# Mutating a minibinder against a ribonuclease P protein

The starting design was a helical minibinder of 94 residues, modelled with its third and fourth helices against the ribonuclease P protein component from Stackebrandtia. All the structures and changes in binding described here were computed, and none was measured.

Target sequence: MLPAAARVRRSSEFAAVLKRGHRARRGSVVVHAGRRFPPGEAGARVGFIVSKAVGSAVTRNLVKRRLRGVAASHRENWPTDTDIVIRALPEAATTNFHRLEADVTGALTTILRRYS

Starting binder sequence: SKKKFLKKLRVNAKTAYDYLMKNVSKKDPNYKEIKKQAKALIKAAKNFEKDGDIYLARSEVYDAGAKIYAKLDDAKKKVFKELMREFLYSNPDD

Here is the predicted structure of the unmutated complex.
């Protein structure tokens, strides 16, 4: 489980990443990432958007739990000072954990090339 | 649109430059470096006008802003942080 400090929680913070961040799609996800100003403030933070188009409340909760698992496994390797929002597409409802993991990490790798 | 983003870059760069030149003493040992980086904020708008690369412009603004921020006292850091967040977070795009 991700600690509270590792989550994007405020709607204004979500909006900043969605509005200003870089975006990439892979398979069943769209990933947004943006750097926080100033640098050196905190590690990566992760937020999740699972819309009603993904499915029932049970299905959406399962997808969200899987995405949290991906983030928990990988967040330490993600850049500090970065907010990351992972949006599940409807295909995530039928996407197994390992494919979801590859989709998230692949999309984020594409975005992070823009920082360099 | 490109025109709207350029207008915002220019306004935000001028606002940040004017704040720094008014509030950082010329006797501050970091004055010269802060002025250099404040000019780099303005230069980012000029570079964007030439090449239209929004991501490069944001990177140039971020890098110059980070160098300035590291040199400011706590009171000026609070003000400058908000100026930079307006510069970096507002707006987009298209």
């Amino acid at each position: 489980m991700l600690p509270a400090a590792a989550r994007v929680r405020r709607s204004s913070e979500f909006a900043a990443v969605l509005k200003r961040g870089h975006r990439a799609r892979r398979g069943s996800v769209v990933v947004h990432a943006g750097r926080r100003f100033p640098p050196g403030e905190a590690g990566a933070r992760v937020g999740f958007i699972v819309s009603k188009a993904v499915g029932s409340a049970v299905t959406r909760n399962l997808v969200k739990r899987r995405l949290r698992g991906v983030a928990a496994s990988h967040r330490e390797n993600w850049p500090t000072d970065t907010d990351i929002v992972i949006r599940a597409l409807p295909e995530a409802a039928t996407t197994n954990f390992h494919r979801l993991e590859a989709d998230v990490t692949g999309a984020l790798t594409t975005i992070l090339r823009r920082y360099s | 649109s490109k025109k709207k983003f350029l207008k915002k870059l220019r306004v935000n760069a001028k606002t940040a430059y004017d704040y720094l030149m008014k509030n950082v003493s010329k006797k501050d040992p970091n004055y010269k470096e802060i002025k250099k980086q404040a000019k780099a904020l303005i230069k980012a708008a000029k570079n964007f006008e030439k090449d239209g690369d929004i991501y490069l412009a944001r990177s140039e603004v971020y890098d110059a802003g980070a160098k300035i921020y590291a040199k400011l006292d706590d009171a000026k850091k609070k003000v400058f942080k908000e100026l930079m967040r307006e510069f970096l977070y507002s707006n987009p795009d298209d």

Much of the binder's contact was with a target loop running from Arg36 to Pro39. Binder residues Tyr62, Tyr69, Met84 and Leu88 gathered around the loop's Phe37, while Tyr62 and Tyr89 hydrogen-bonded to the loop's backbone. The binder's Tyr69 and Lys81 lay against target Pro38, and its Ala66 against target Pro39. Elsewhere, binder residues Tyr55, Arg58 and Pro92 met the target's His22, Arg20 and Lys19, respectively.

A script chose the mutations. Each candidate was made from the best design so far, called the parent, and compared with it.

1. With Y69F/F80E, computed binding went down sharply, and the starting design remained the parent. Binder Tyr69 had rested against target Phe37 and Pro38, and binder Phe80 had grazed Phe37. The candidate could not be placed reliably on the target. Losing a hydroxyl or putting a charge near a hydrophobic cluster could be responsible, but the two were not tested separately.

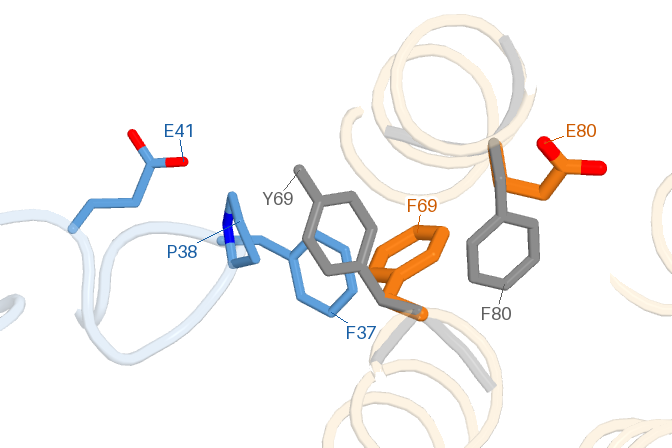
Y69F/F80E laid onto the parent's pose, with old side chains in gray, new ones in orange, and target Phe37, Pro38 and Glu41 in blue. In every panel, a dashed line is a polar contact in that particular model; the text follows the consensus of the predictions, so the two can differ.

2. F87I ranked better and became the parent. Neither phenylalanine nor isoleucine at this helix 4 position kept a steady contact with the target, although the binder's Asn91 now settled against target Lys19. The smaller side chain may have adjusted how the helix and the loop after it sat, so the benefit was probably indirect.

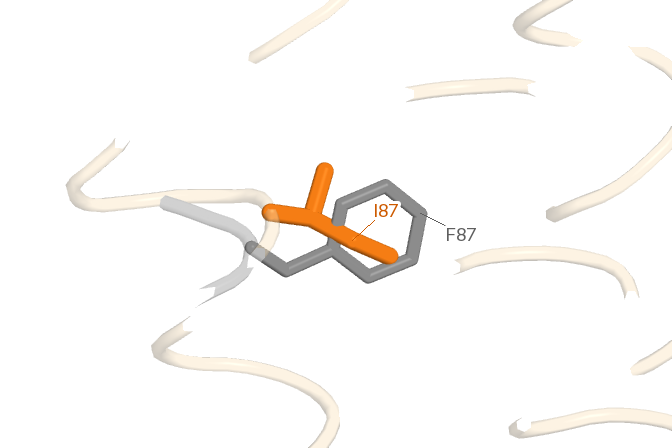
F87I, with no target residue near enough to be drawn.

3. L88A came out behind in the prediction and was dropped. The helix 4 leucine had pressed against target Phe37, whereas alanine made only a hydrogen bond from its backbone to target Arg20. Binder Arg85 and Tyr89 also lost their hydrogen bonds to the Phe37 backbone. A methyl group was probably too small to support the ring.

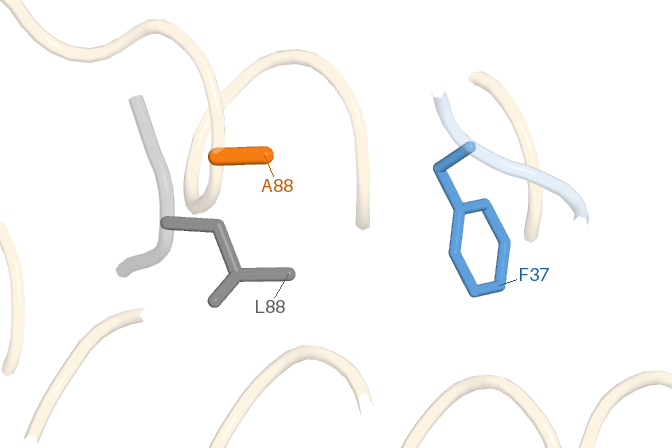
L88A beside target Phe37.

4. S59D improved the modelled interface and was carried forward. Serine, on helix 3, had only brushed target Arg35. Aspartate formed a salt bridge with that arginine, hydrogen-bonded to target His22 and lay against target Tyr115. A carboxylate plausibly suits this spot because the target's strands offer a positive charge and a hydrogen-bond partner close together.

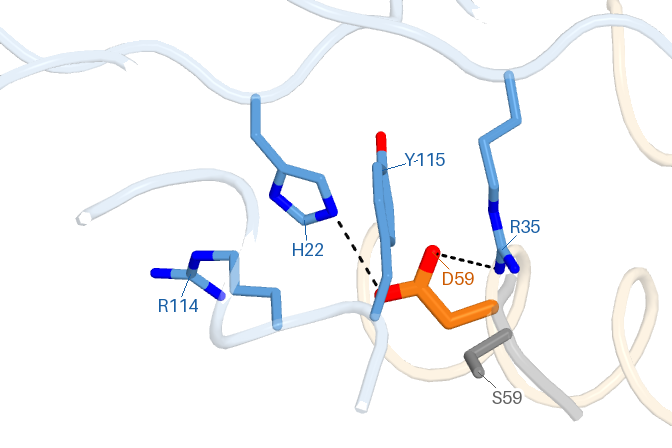
S59D with target His22, Arg35, Arg114 and Tyr115.

5. R85I was inferior by the score, so the arginine stayed. From helix 4 it had hydrogen-bonded to the backbone of target Phe37, which an isoleucine side chain cannot do, and the replacement found no lasting contact. Binder Tyr55 gained contacts with target Arg20 and Gly21, but these apparently did not make up the loss.

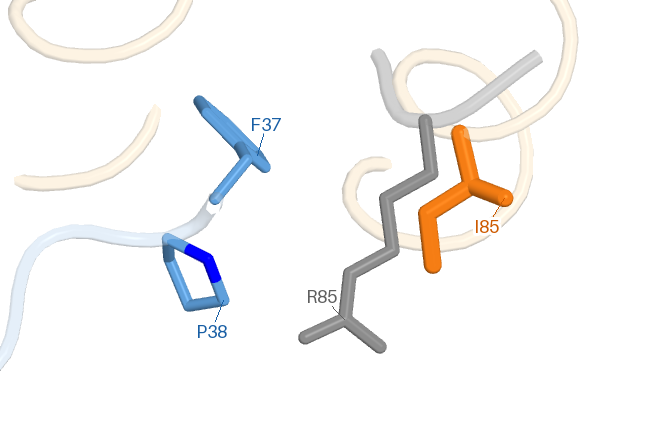
R85I near target Phe37 and Pro38.

6. D59N/M84K ranked far worse and was discarded, with no dependable placement on the target. Asparagine removed the charge that binder Asp59 had paired with target Arg35, while lysine put a charge where binder Met84 had given target Phe37 a nonpolar neighbor. Either change could have been damaging, and their shares are unknown.

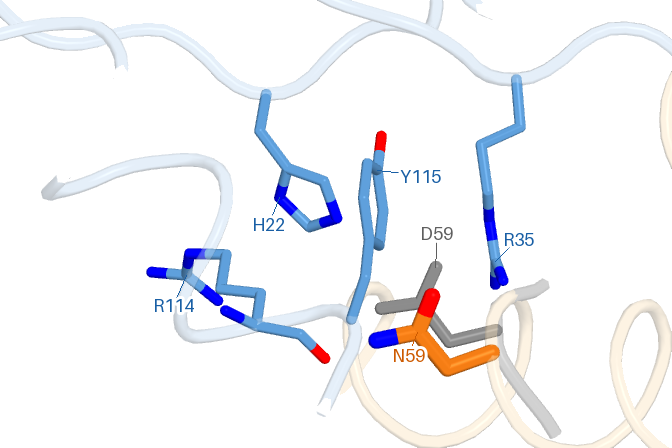
D59N laid onto the parent's pose, with target His22, Arg35, Arg114 and Tyr115.

7. Y55S/Y89K came out ahead in the prediction, and both mutations joined the parent. Binder Tyr55 had leaned on target His22, while binder Tyr89 had contacted target Arg20 and hydrogen-bonded to the Phe37 backbone. The serine only skimmed target His22 and Arg114, and the lysine only skimmed Arg20. These lighter contacts do not explain the gain, and neither mutation can be credited alone.

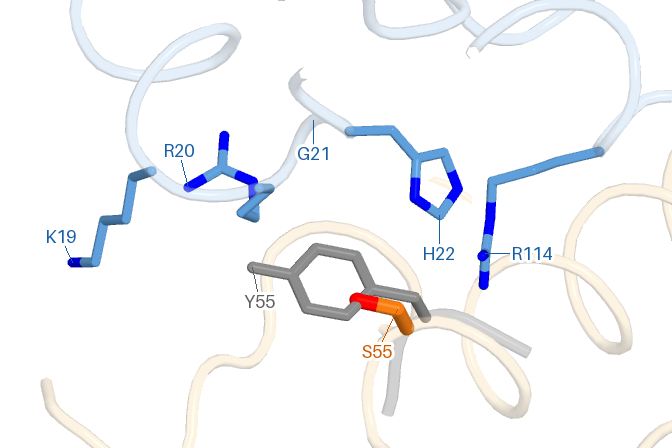
Y55S with target Lys19, Arg20, Gly21, His22 and Arg114.

8. I54L left computed binding essentially unchanged and was not kept. Neither of these similar side chains engaged the target steadily from this position on helix 3. A salt bridge appeared between binder Lys81 and target Glu41, without any evident benefit.

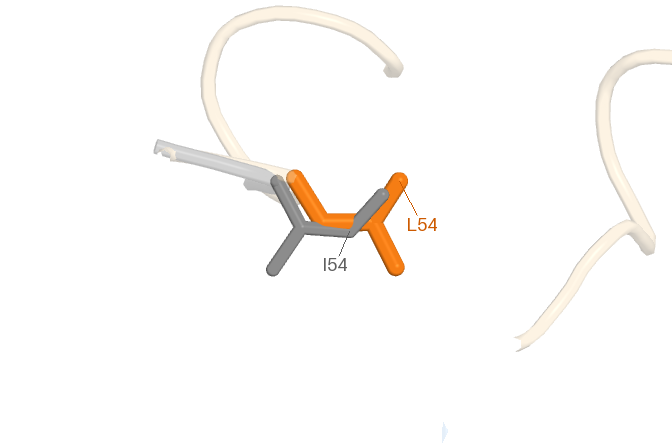
I54L, with no target residue close enough to show.

9. With K81V, the modelled interface deteriorated severely, and the parent stood. The helix 4 lysine had lain against target Pro38, and with valine the binder's position became uncertain. Lysine's long hydrocarbon stem can cover a proline ring. Valine has less reach and is less comfortable in a helix, either of which may have mattered.

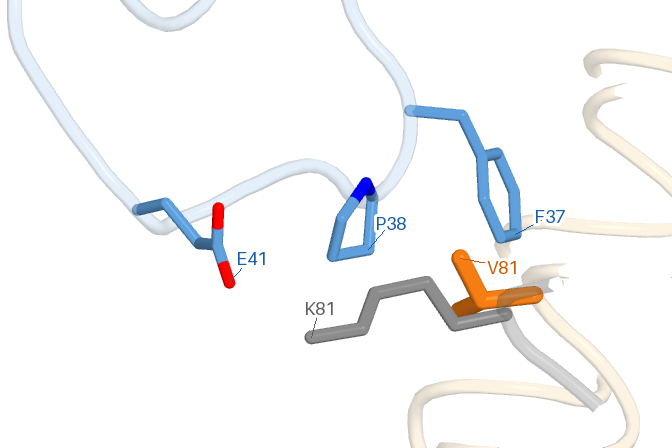
K81V laid onto the parent's pose, near target Phe37, Pro38 and Glu41.

10. R58E was far inferior by the score and was rejected. Like the arginine it replaced on helix 3, glutamate rested against target Arg20, and it added a salt bridge there. Other new contacts included a salt bridge from binder Arg85 to target Glu41, while binder Asn91 left target Lys19. The contacts do not account for so large a drop, which shows that pairing opposite charges does not guarantee a better prediction.

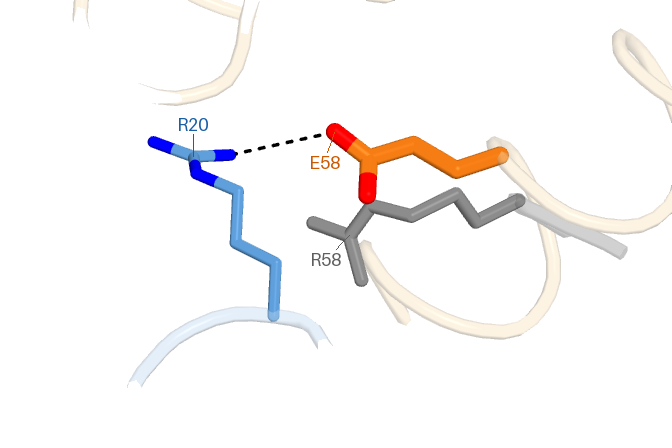
R58E beside target Arg20.

11. Y62L/Y69M sent computed binding steeply down and was not retained. Between them, these helix 3 tyrosines had covered target residues Arg35 through Pro38, with Tyr62 hydrogen-bonding to the Arg36 backbone. No trustworthy arrangement emerged for the candidate. Leucine and methionine are hydrophobic but lack the flat rings and hydroxyls, which may be needed at either position or both.

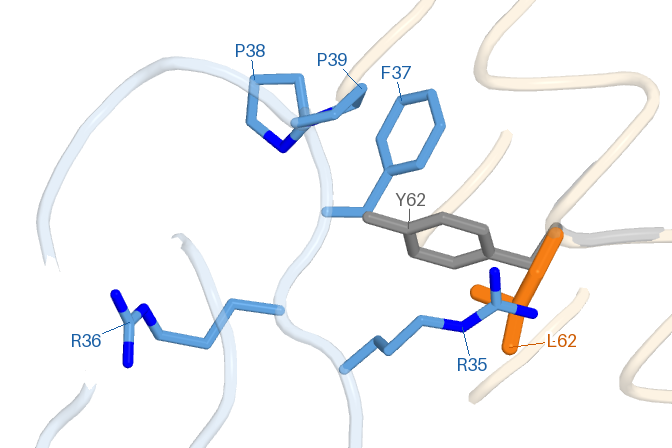
Y62L laid onto the parent's pose, with target Arg35, Arg36, Phe37, Pro38 and Pro39.

12. G65Y fell far behind in the prediction, so the glycine was retained. It had sat on helix 3 just within reach of target Phe37, and the tyrosine version could not be positioned with confidence. The likeliest reading is that glycine leaves room for the target's ring and a bulky side chain takes that room away.

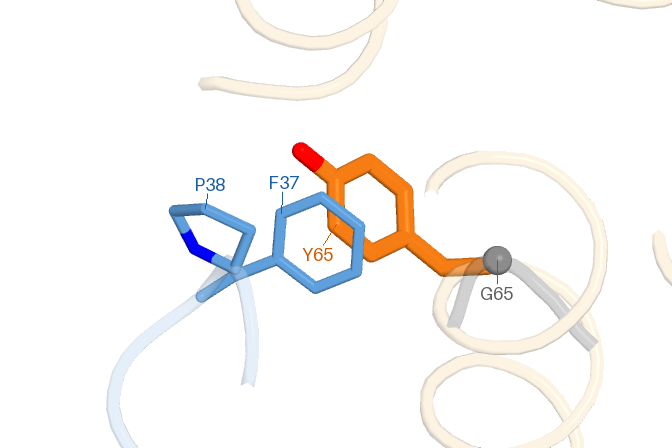
G65Y laid onto the parent's pose, next to target Phe37 and Pro38.

13. D63M ranked much worse and was set aside. Binder Asp63, a helical turn from Asp59, had formed its own salt bridge with target Arg35, a residue that methionine hardly reached. A new hydrogen bond between binder Tyr69 and target Glu41 did not compensate. This suggests that Arg35 is best met by both carboxylates.

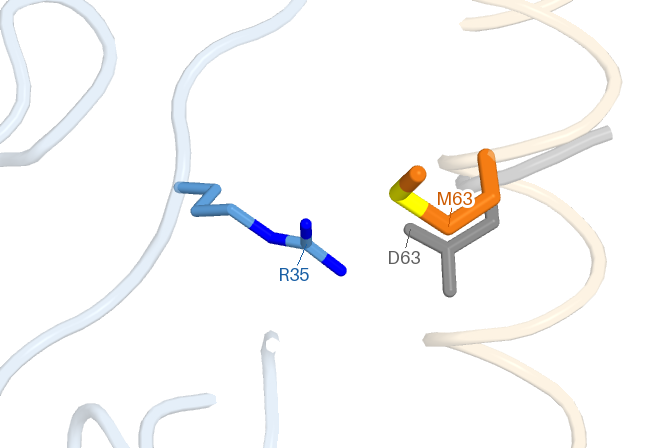
D63M beside target Arg35.

14. The modelled interface deteriorated with N91M, and the parent was unchanged. Asparagine, in the binder's last loop, had rested on target Lys19, while methionine held no steady contact. Binder Asp93 took up a contact with Lys19, and binder Tyr62 and Lys81 gained polar links to target Asp81 and Glu41, respectively. A small polar residue may suit this loop better, though the mixed changes leave the cause unclear.

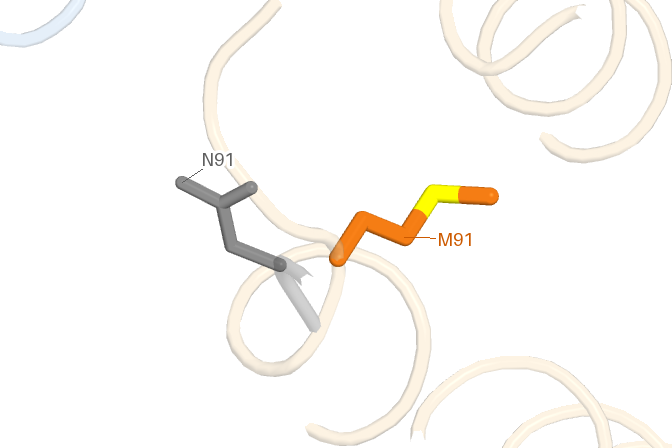
N91M, with the old binder laid onto the new pose and no target residue near enough to draw.

15. Computed binding went down with K89Q, which was not adopted. The lysine had made only glancing contact with target Arg20. Glutamine hydrogen-bonded to that residue through its own backbone, but binder Asn91 lost touch with target Lys19. That loss may have outweighed the new bond.

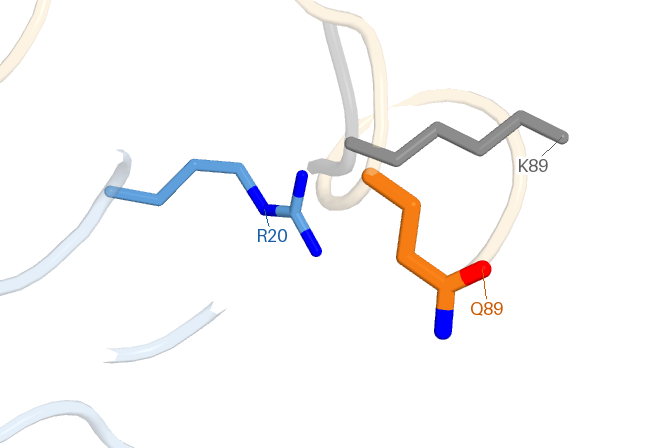
K89Q near target Arg20.

16. L88Y proved far inferior by the score, and leucine stayed. Despite its size, tyrosine only brushed target Phe37 and Arg20. Binder Asp59 and Arg85 lost their hydrogen bonds to target His22 and the Phe37 backbone, and binder Asn91 came away from target Lys19. Together with the alanine result, this points to a space that fits leucine, with a larger ring disturbing the wider interface.

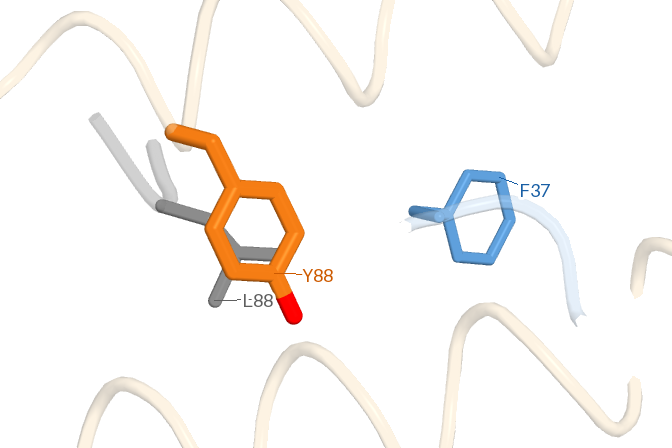
L88Y beside target Phe37.

17. N12T/L56A ranked about level with the parent and was not carried forward. Binder position 12, on helix 1, had no stable target contact before or after. On helix 3, Leu56 had none either, and alanine merely grazed target Arg114. The result is consistent with both positions lying outside the main interface.

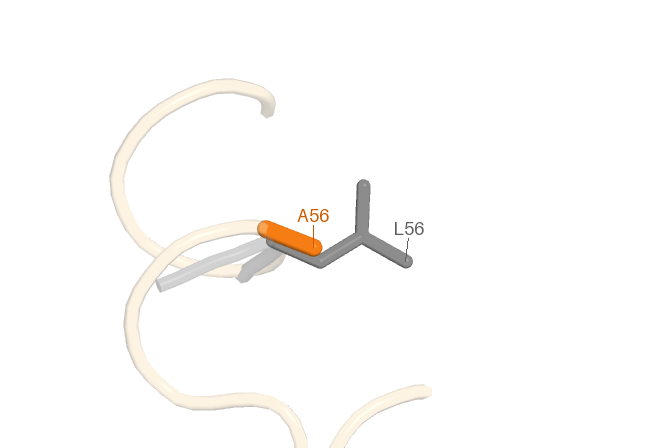
L56A, with no target residue close enough to be drawn.

The best design overall was candidate 7, which carried Y55S/S59D/F87I/Y89K. It ranked far better than the starting design, and its interface was predicted with confidence.

Final binder sequence: SKKKFLKKLRVNAKTAYDYLMKNVSKKDPNYKEIKKQAKALIKAAKNFEKDGDISLARDEVYDAGAKIYAKLDDAKKKVFKELMREILKSNPDD

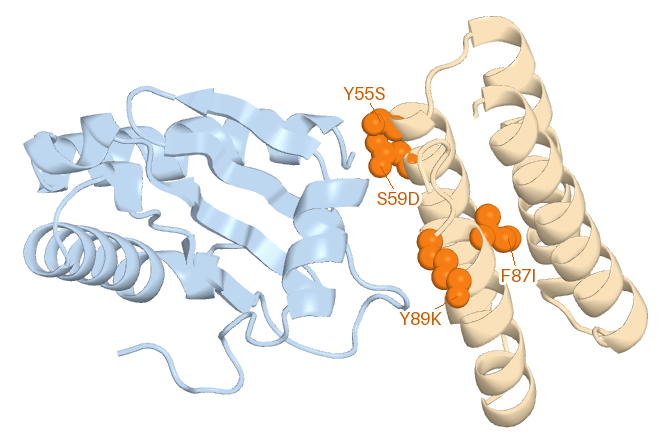
The final complex, with the target in pale blue, the binder in pale orange and the side chains of Y55S/S59D/F87I/Y89K as orange spheres.

Against this target, the predictions favored a close-fitting pocket for Phe37 and cover for the prolines after it. On the binder, that meant tyrosines at 62 and 69, methionine at 84, a medium-sized leucine at 88, a long lysine at 81 and glycine at 65 to leave room, with Arg85 hydrogen-bonding to the target loop's backbone. The evidence is less direct for positions 62, 69 and 84, which changed only in double mutants.

The predictions also favored acidic side chains at binder positions 59 and 63, facing target Arg35. Near target Lys19 and Arg20, they preferred the binder's Arg58, Lys89 and Asn91 to the replacements made from them, and away from direct contact they preferred isoleucine to phenylalanine at 87. The changes they argued against were crowding or hollowing out the Phe37 pocket, removing a carboxylate beside Arg35 and, less certainly, introducing new charges around the Phe37 ring. Negative charge was not favored everywhere on this basic target: glutamate at binder position 58 ranked far worse even though it formed a salt bridge.